# Shaping a helical minibinder against a LuxR-type domain

The target is a bacterial HTH luxR-type domain-containing protein: MAHSRGNTALTFEPVESGRKQASQITPRQSQILKMVAMGHTNREIAVSLKISVRTVEVHRFNLMRRLNARNVAQLLRQSLRHGLLPASFGKR

The starting design is a 75-residue minibinder: SPEEAAREFARRAKRLIRIFAEEGADDGSPPNEIDITIDIIVNMQISFLKEEFGDYLSDEQIAEIAESAKAEVLQ

Co-folded model of the target and the binder:
Amino acid sequence: MAHSRGNTALTFEPVESGRKQASQITPRQSQILKMVAMGHTNREIAVSLKISVRTVEVHRFNLMRRLNARNVAQLLRQSLRHGLLPASFGKR
Amino acid sequence: SPEEAAREFARRAKRLIRIFAEEGADDGSPPNEIDITIDIIVNMQISFLKEEFGDYLSDEQIAEIAESAKAEVLQ
């Protein structure tokens, strides 16, 4: 009847969605995220990556959706939270 | 050059401080959201500076650039 209590320690921790999001952004999204974190405009990013501004906008939009961000500040907060940006997190 | 790196660092830090002041100050986020401080912004830019200029600048030079720029930004 109650032999399932042993599965309470099913270690829910290993399947954290934050870890999944951090490991699944594309290399291009990572490049763009870093350039956004450097304060670069979409035009500066497009020049650096040799792609169109429109393409940068699409990548940035998809990145913001993946991280559930509505603006750049939220994007950067979520990126730091998920370990996608170097910020000596943990040494706060 | 070290001078160019210092100017770029300060420019990036100032832009980010503006972004966080204007866009992300209070949006009703959960209470455990990461607070973005000037120290976090500076540390993030130090890491980028090391990646970009690490072949030309020592860690000590990078730290001096960051400290000088941090002082300028706090004005």

The target site has a hydrophobic middle formed by Val36, Ala37, Met38, Val72, Ala73, Leu76 and Leu80. Around it lie charged Glu44 and Arg77, a short loop from Gly39 to Thr41, and another from Leu85 to Phe89. The binder covers this surface with its first two helices.

All structures and binding effects described here are computed, and none are measured. Each step makes one or more substitutions in the working design, the best so far, and is compared with it.

## The first helix and its neighbours

Step 1 is Arg12Tyr + Phe20Lys, both in the binder's first helix. Arg12 rests against the target's Met38, and Phe20 against its Ala73 and Leu76. Predicted binding is far weaker, and the starting design stays. The variant has no reliably modelled placement. Burying a lysine among nonpolar side chains is plausibly costly, though losing the arginine could matter too.

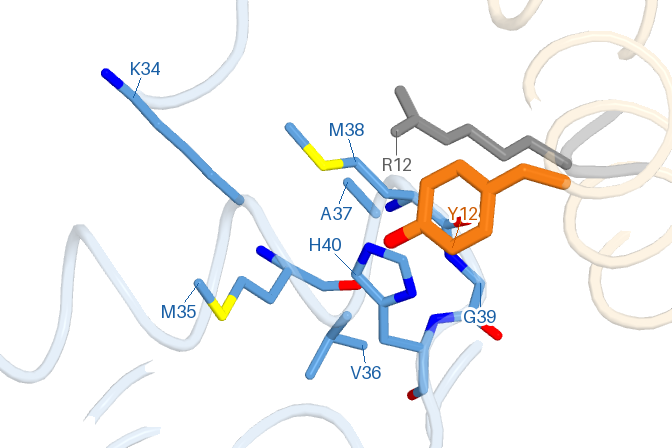
Arg12Tyr is laid onto the earlier pose near target Met38, Gly39 and His40, with the old side chain gray, the new one orange and target residues blue. These views use one predicted model apiece and draw its polar contacts as dashes; the text counts only contacts that most of the models share.

Step 2 tries Ser29Tyr + Met44Tyr. Ser29, in a binder loop, has no lasting target contact, while Met44, on the second helix, touches target Ala37. The pair is predicted to strengthen binding and enters the working design. Tyr29 lies against target Arg77, and Tyr44 reaches target Leu85 as well as Ala37. Binder Arg12 also gains a hydrogen bond to target His40. The broad rings probably cover more surface, but neither can be credited alone.

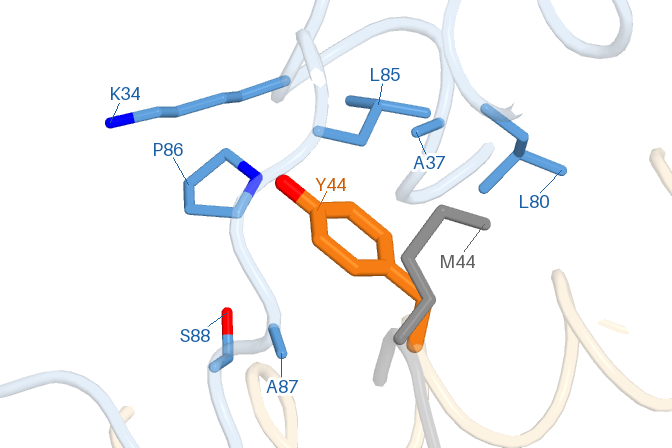
Met44Tyr is shown with target Ala37, Leu80, Leu85 and Pro86.

Step 3, Arg12Ser, shortens a side chain that now touches the target's Met38, Gly39 and His40 and hydrogen-bonds to that histidine. It is predicted to weaken binding greatly, so Arg12 stays. No convincing bound arrangement emerges, probably because serine is too short to reach across this patch.

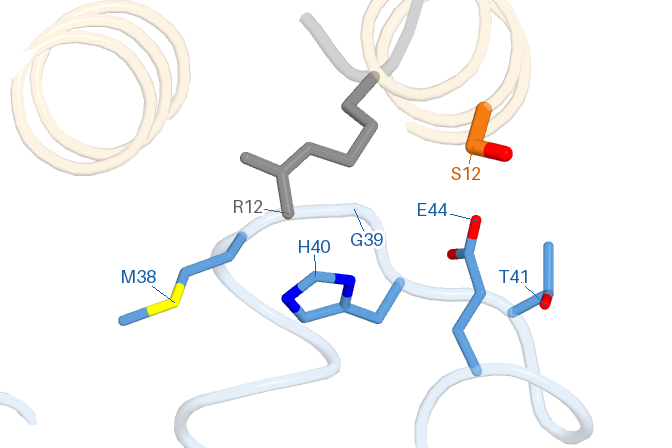
Arg12Ser appears beside target Met38, Gly39, His40 and Glu44.

Step 4 combines Arg15Tyr + Ser47Glu. Arg15 hydrogen-bonds to the backbone of target His40 and leans on target Thr41; Ser47, on the second helix, has no steady partner. The result is much weaker predicted binding, with no dependable pose, and both are dropped. A rigid tyrosine may be unable to reproduce arginine's backbone bond, although the added negative charge could also contribute.

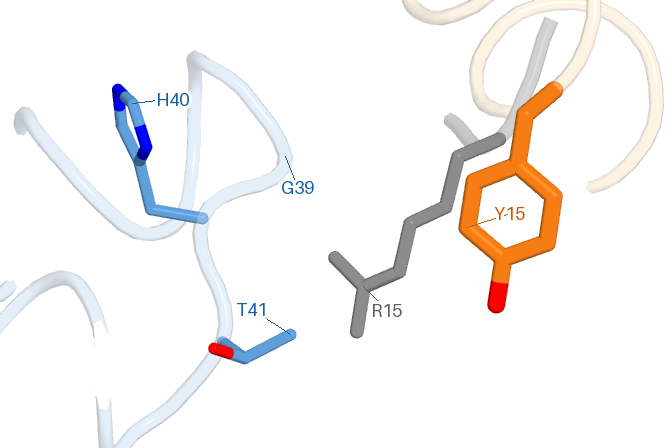
Arg15Tyr is drawn with target Gly39, His40 and Thr41.

Step 5 moves along the first helix with Ile19Thr + Glu23Tyr. Ile19 sits against the target's Val72 and Ala73, while Glu23 hydrogen-bonds to their backbone and touches target Asn71. Predicted binding becomes far weaker, and the pair is discarded. The variant cannot be placed with confidence. A carboxylate suits the exposed backbone NH groups at the start of a helix, so the likely cost is losing that cap, the hydrophobic cover beside it, or both.

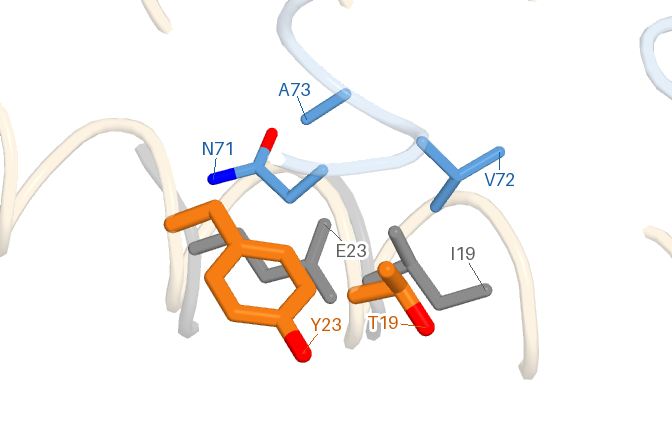
Ile19Thr + Glu23Tyr is shown at target Asn71, Val72 and Ala73.

Step 6, Glu23Asp, keeps the carboxylate that meets the backbone of target Val72 and Ala73 but shortens its stalk by one carbon. This is predicted to weaken binding, so glutamate remains. Asp23 still makes the backbone bonds and touches target Asn71 and Ala73, but binder Ile40 loses contact with target Leu80. The shorter reach may shift the binder at the expense of packing elsewhere.

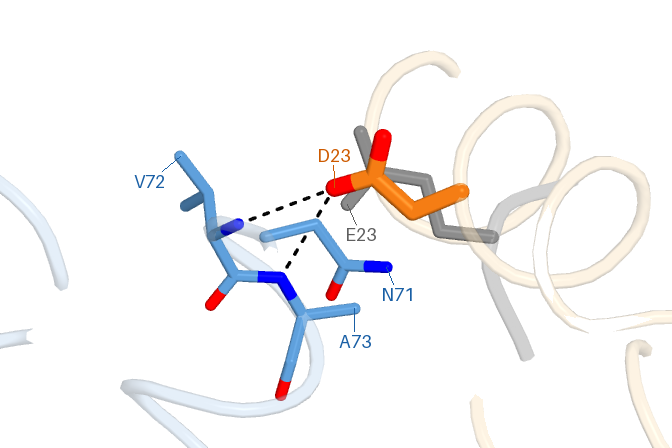
Glu23Asp appears with target Asn71, Val72 and Ala73.

Step 7 is Leu16Met, where the leucine nestles against the target's Ala37, Gly39 and Leu76. Predicted binding is stronger, and Met16 is carried forward. Of those partners, methionine retains only Gly39 in this model. Its flexible, unbranched chain might fit with less strain, but the contacts do not explain the gain.

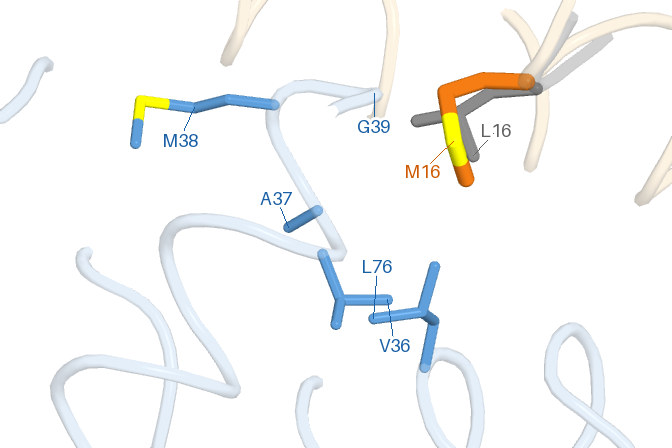
Leu16Met is shown among target Val36, Ala37, Gly39 and Leu76.

## The rim and the scaffold behind it

Step 8 introduces Gly24Ser + Phe48Glu. Gly24, on the first helix, only grazes target Ala73 and Arg77, while Phe48, on the second, rests on target Met38. Together they are predicted to strengthen binding, and both are kept. Ser24 hydrogen-bonds to Arg77, and Glu48 maintains the Met38 contact. Among other shifts, binder Phe9 takes over from Arg12 against Met38, and binder Met16 reaches target Val36. The new hydrogen bond is a plausible contributor, though the two substitutions cannot be separated here.

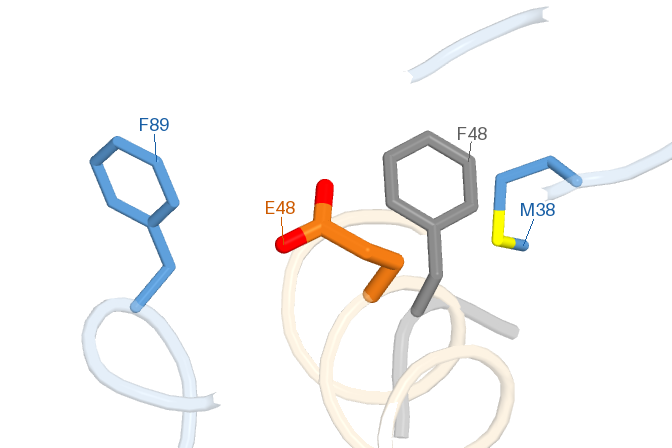
Phe48Glu is drawn beside target Met38 and Phe89.

Step 9, Ser47His, replaces a second-helix serine that just brushes target Ala87. Predicted binding is about the same, and serine stays. Histidine merely skims target Ser88, suggesting that this position is too peripheral for the ring to help.

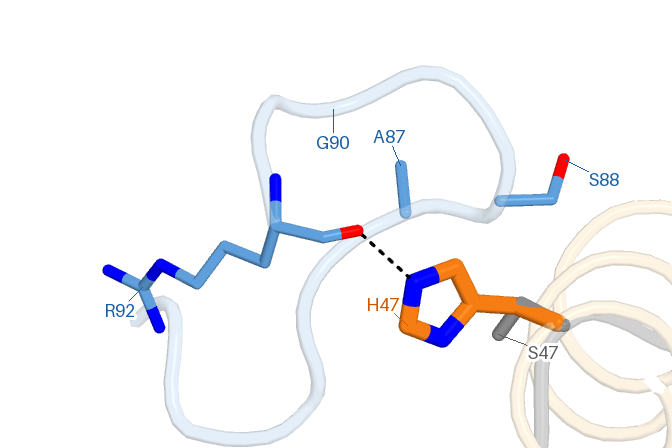
Ser47His appears near target Ala87 and Ser88.

Step 10 makes Ala63Ile in the binder's third helix, where alanine has no regular contact with the target. The substitution is predicted to strengthen binding and joins the working design. Isoleucine has no such contact either, so the interface offers no explanation. Better packing within the binder is one possibility.

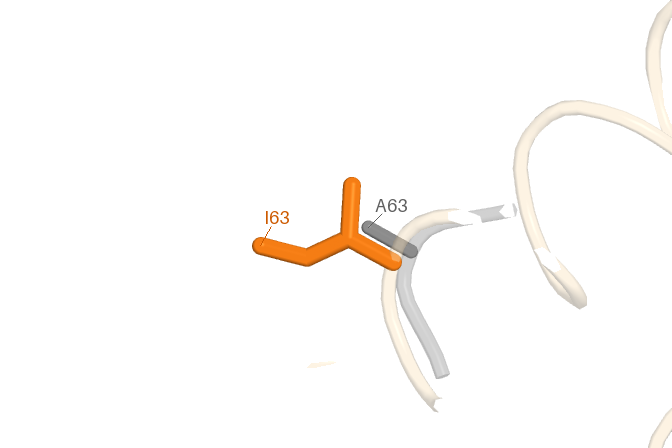
Ala63Ile is shown with no target residue close enough to draw.

Step 11 tries Ser47His with Ile63 in place, the serine now lightly touching target Ala87 and Ser88. It leaves predicted binding essentially unchanged and is not adopted. The histidine finds no lasting partner, again consistent with a marginal position.

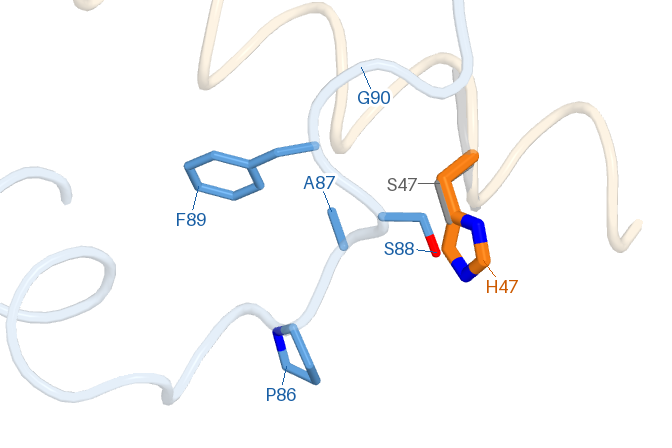
Ser47His is drawn by the target stretch from Pro86 to Gly90.

## Along the second helix

Step 12 is Gln45Glu. The glutamine hydrogen-bonds to the backbone of target Ala37 and lies against target Met38. Predicted binding is far weaker, so Gln45 is retained. No trustworthy pose is found. The two side chains have nearly the same shape, but glutamine can donate a hydrogen bond to a backbone carbonyl and charged glutamate cannot. The swap probably leaves an unsatisfied charge facing that oxygen.

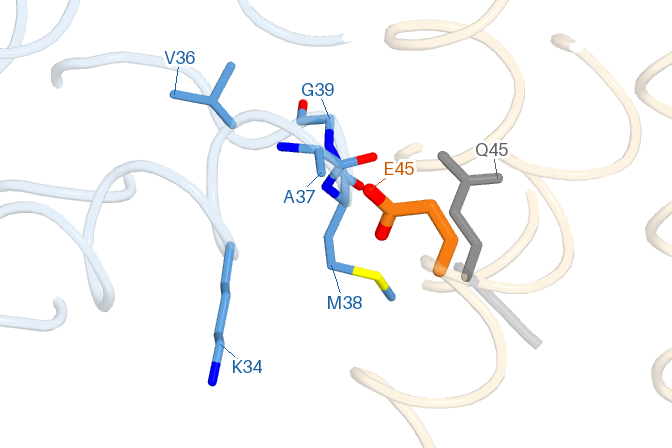
Gln45Glu is overlaid on the earlier pose beside target Ala37 and Met38.

Step 13, Ile41Lys, alters a residue that presses against target Leu76. It is predicted to weaken binding sharply, leaving no well-defined complex, and is rejected. Lysine would likely have to shed water to enter this hydrophobic patch, with no acidic partner to compensate.

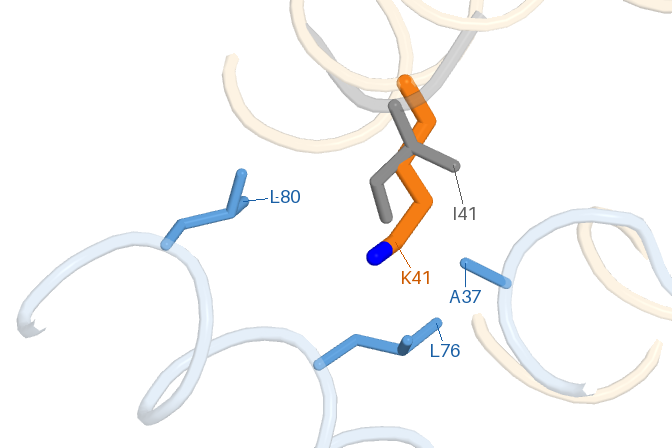
Ile41Lys is laid onto the earlier pose near target Ala37, Leu76 and Leu80.

Step 14 pairs Thr37Asp + Glu48Phe. Thr37 makes only glancing contact with target Arg77 and Leu80, and Glu48 touches target Met38. Predicted binding is weaker, so the working design stands. Asp37 forms a salt bridge with Arg77, and the restored Phe48 rests on Met38. However, binder Glu33 loses its own bridge to Arg77, and binder Ile41 parts from target Leu76. The new bridge may simply displace the old one while disturbing the packing, though the phenylalanine could share the blame.

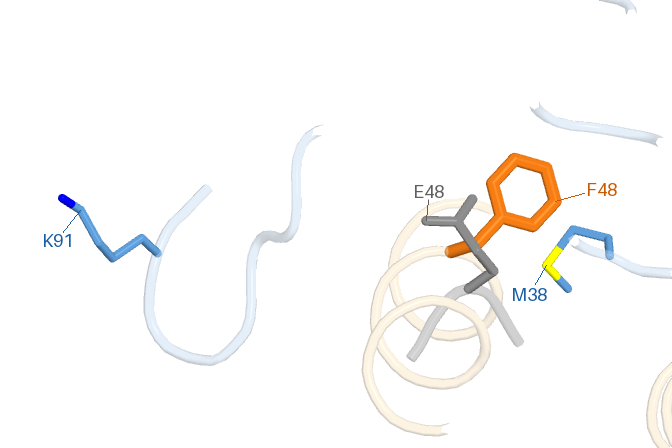
Glu48Phe is shown with target Met38 and Lys91.

Step 15 is Lys50Arg, at a position without a consistent target partner. There is no appreciable change in predicted binding, and lysine stays. Arginine keeps the positive charge and only grazes target Arg92, which presumably adds little.

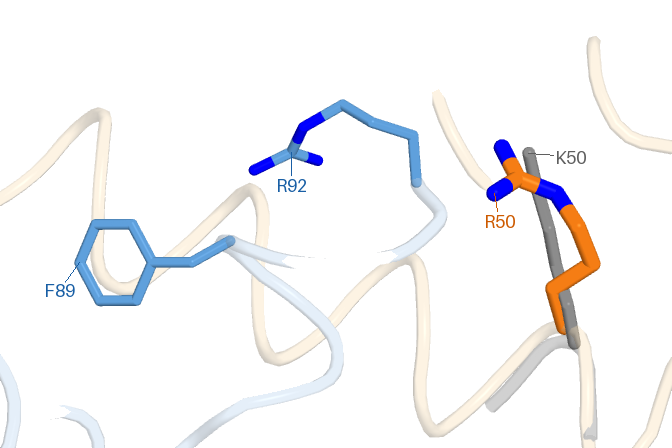
Lys50Arg appears near target Phe89 and Arg92.

## Around the target's Leu76 and Arg77

Step 16 makes Phe20Arg + Glu33Leu. Phe20, on the first helix, covers target Ala73, Leu76 and Arg77, while Glu33, on the second, forms a salt bridge with that arginine. The pair is predicted to weaken binding severely and is set aside. No reliable pose remains. Placing a positive charge near Arg77 while removing its acidic partner is probably unfavorable, as is losing the ring's packing, but these effects are not isolated.

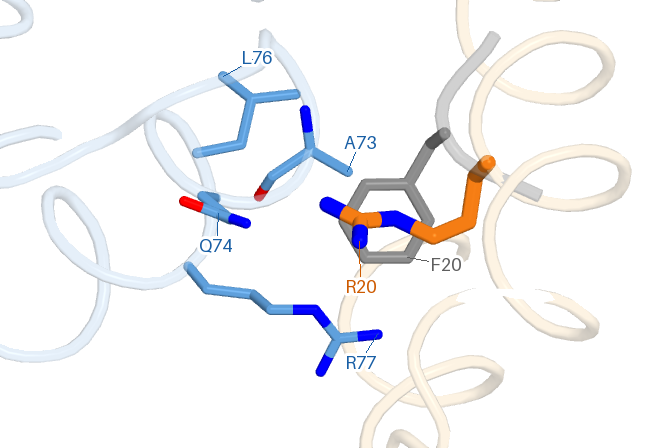
Phe20Arg is overlaid on the earlier pose with target Ala73, Leu76 and Arg77.

## The whole interface

The best design carries Leu16Met + Gly24Ser + Ser29Tyr + Met44Tyr + Phe48Glu + Ala63Ile. Its predicted binding is far stronger than the starting design's, and its interface is modelled with confidence.

Its sequence is: SPEEAAREFARRAKRMIRIFAEESADDGYPPNEIDITIDIIVNYQISELKEEFGDYLSDEQIIEIAESAKAEVLQ

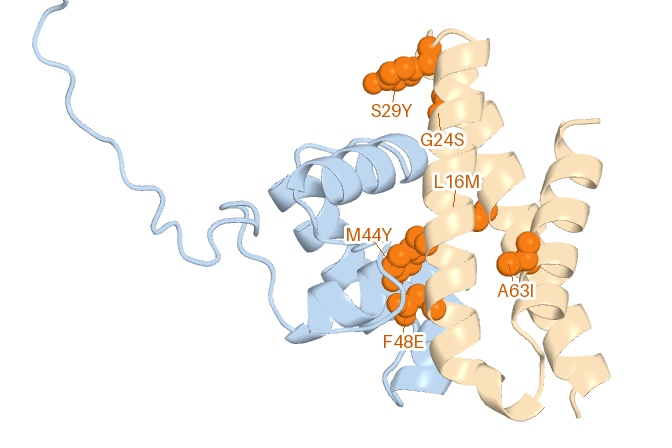
The final complex shows the target in pale blue and the binder in pale orange, with side chains that differ from the start as orange spheres.

The predictions favor a binder with a hydrophobic centre: Met16, Ile19, Phe20, Ile40 and Ile41 cover the target's Val72, Ala73, Leu76 and Leu80. Around it, they favor polar side chains with suitable reach and hydrogen-bonding ability. Single substitutions support binder Arg12 at target His40, Glu23 at the backbone of target Val72 and Ala73, and Gln45 at the backbone of target Ala37. They also support methionine over leucine at binder position 16 and, for unclear reasons, isoleucine at 63.

Other preferences rest on paired substitutions and are less certain. These include binder Arg15 along the target's Gly39 loop, Ser24 and Tyr29 joining Glu33 around target Arg77, Tyr44 reaching target Leu85, and Glu48 beside target Met38.

The predictions argue against shortening binder Arg12 or Glu23, making Gln45 acidic, or putting a positive charge at position 41 and probably 20. Enlarging the binder's rim with His47 or Arg50 brings no predicted benefit.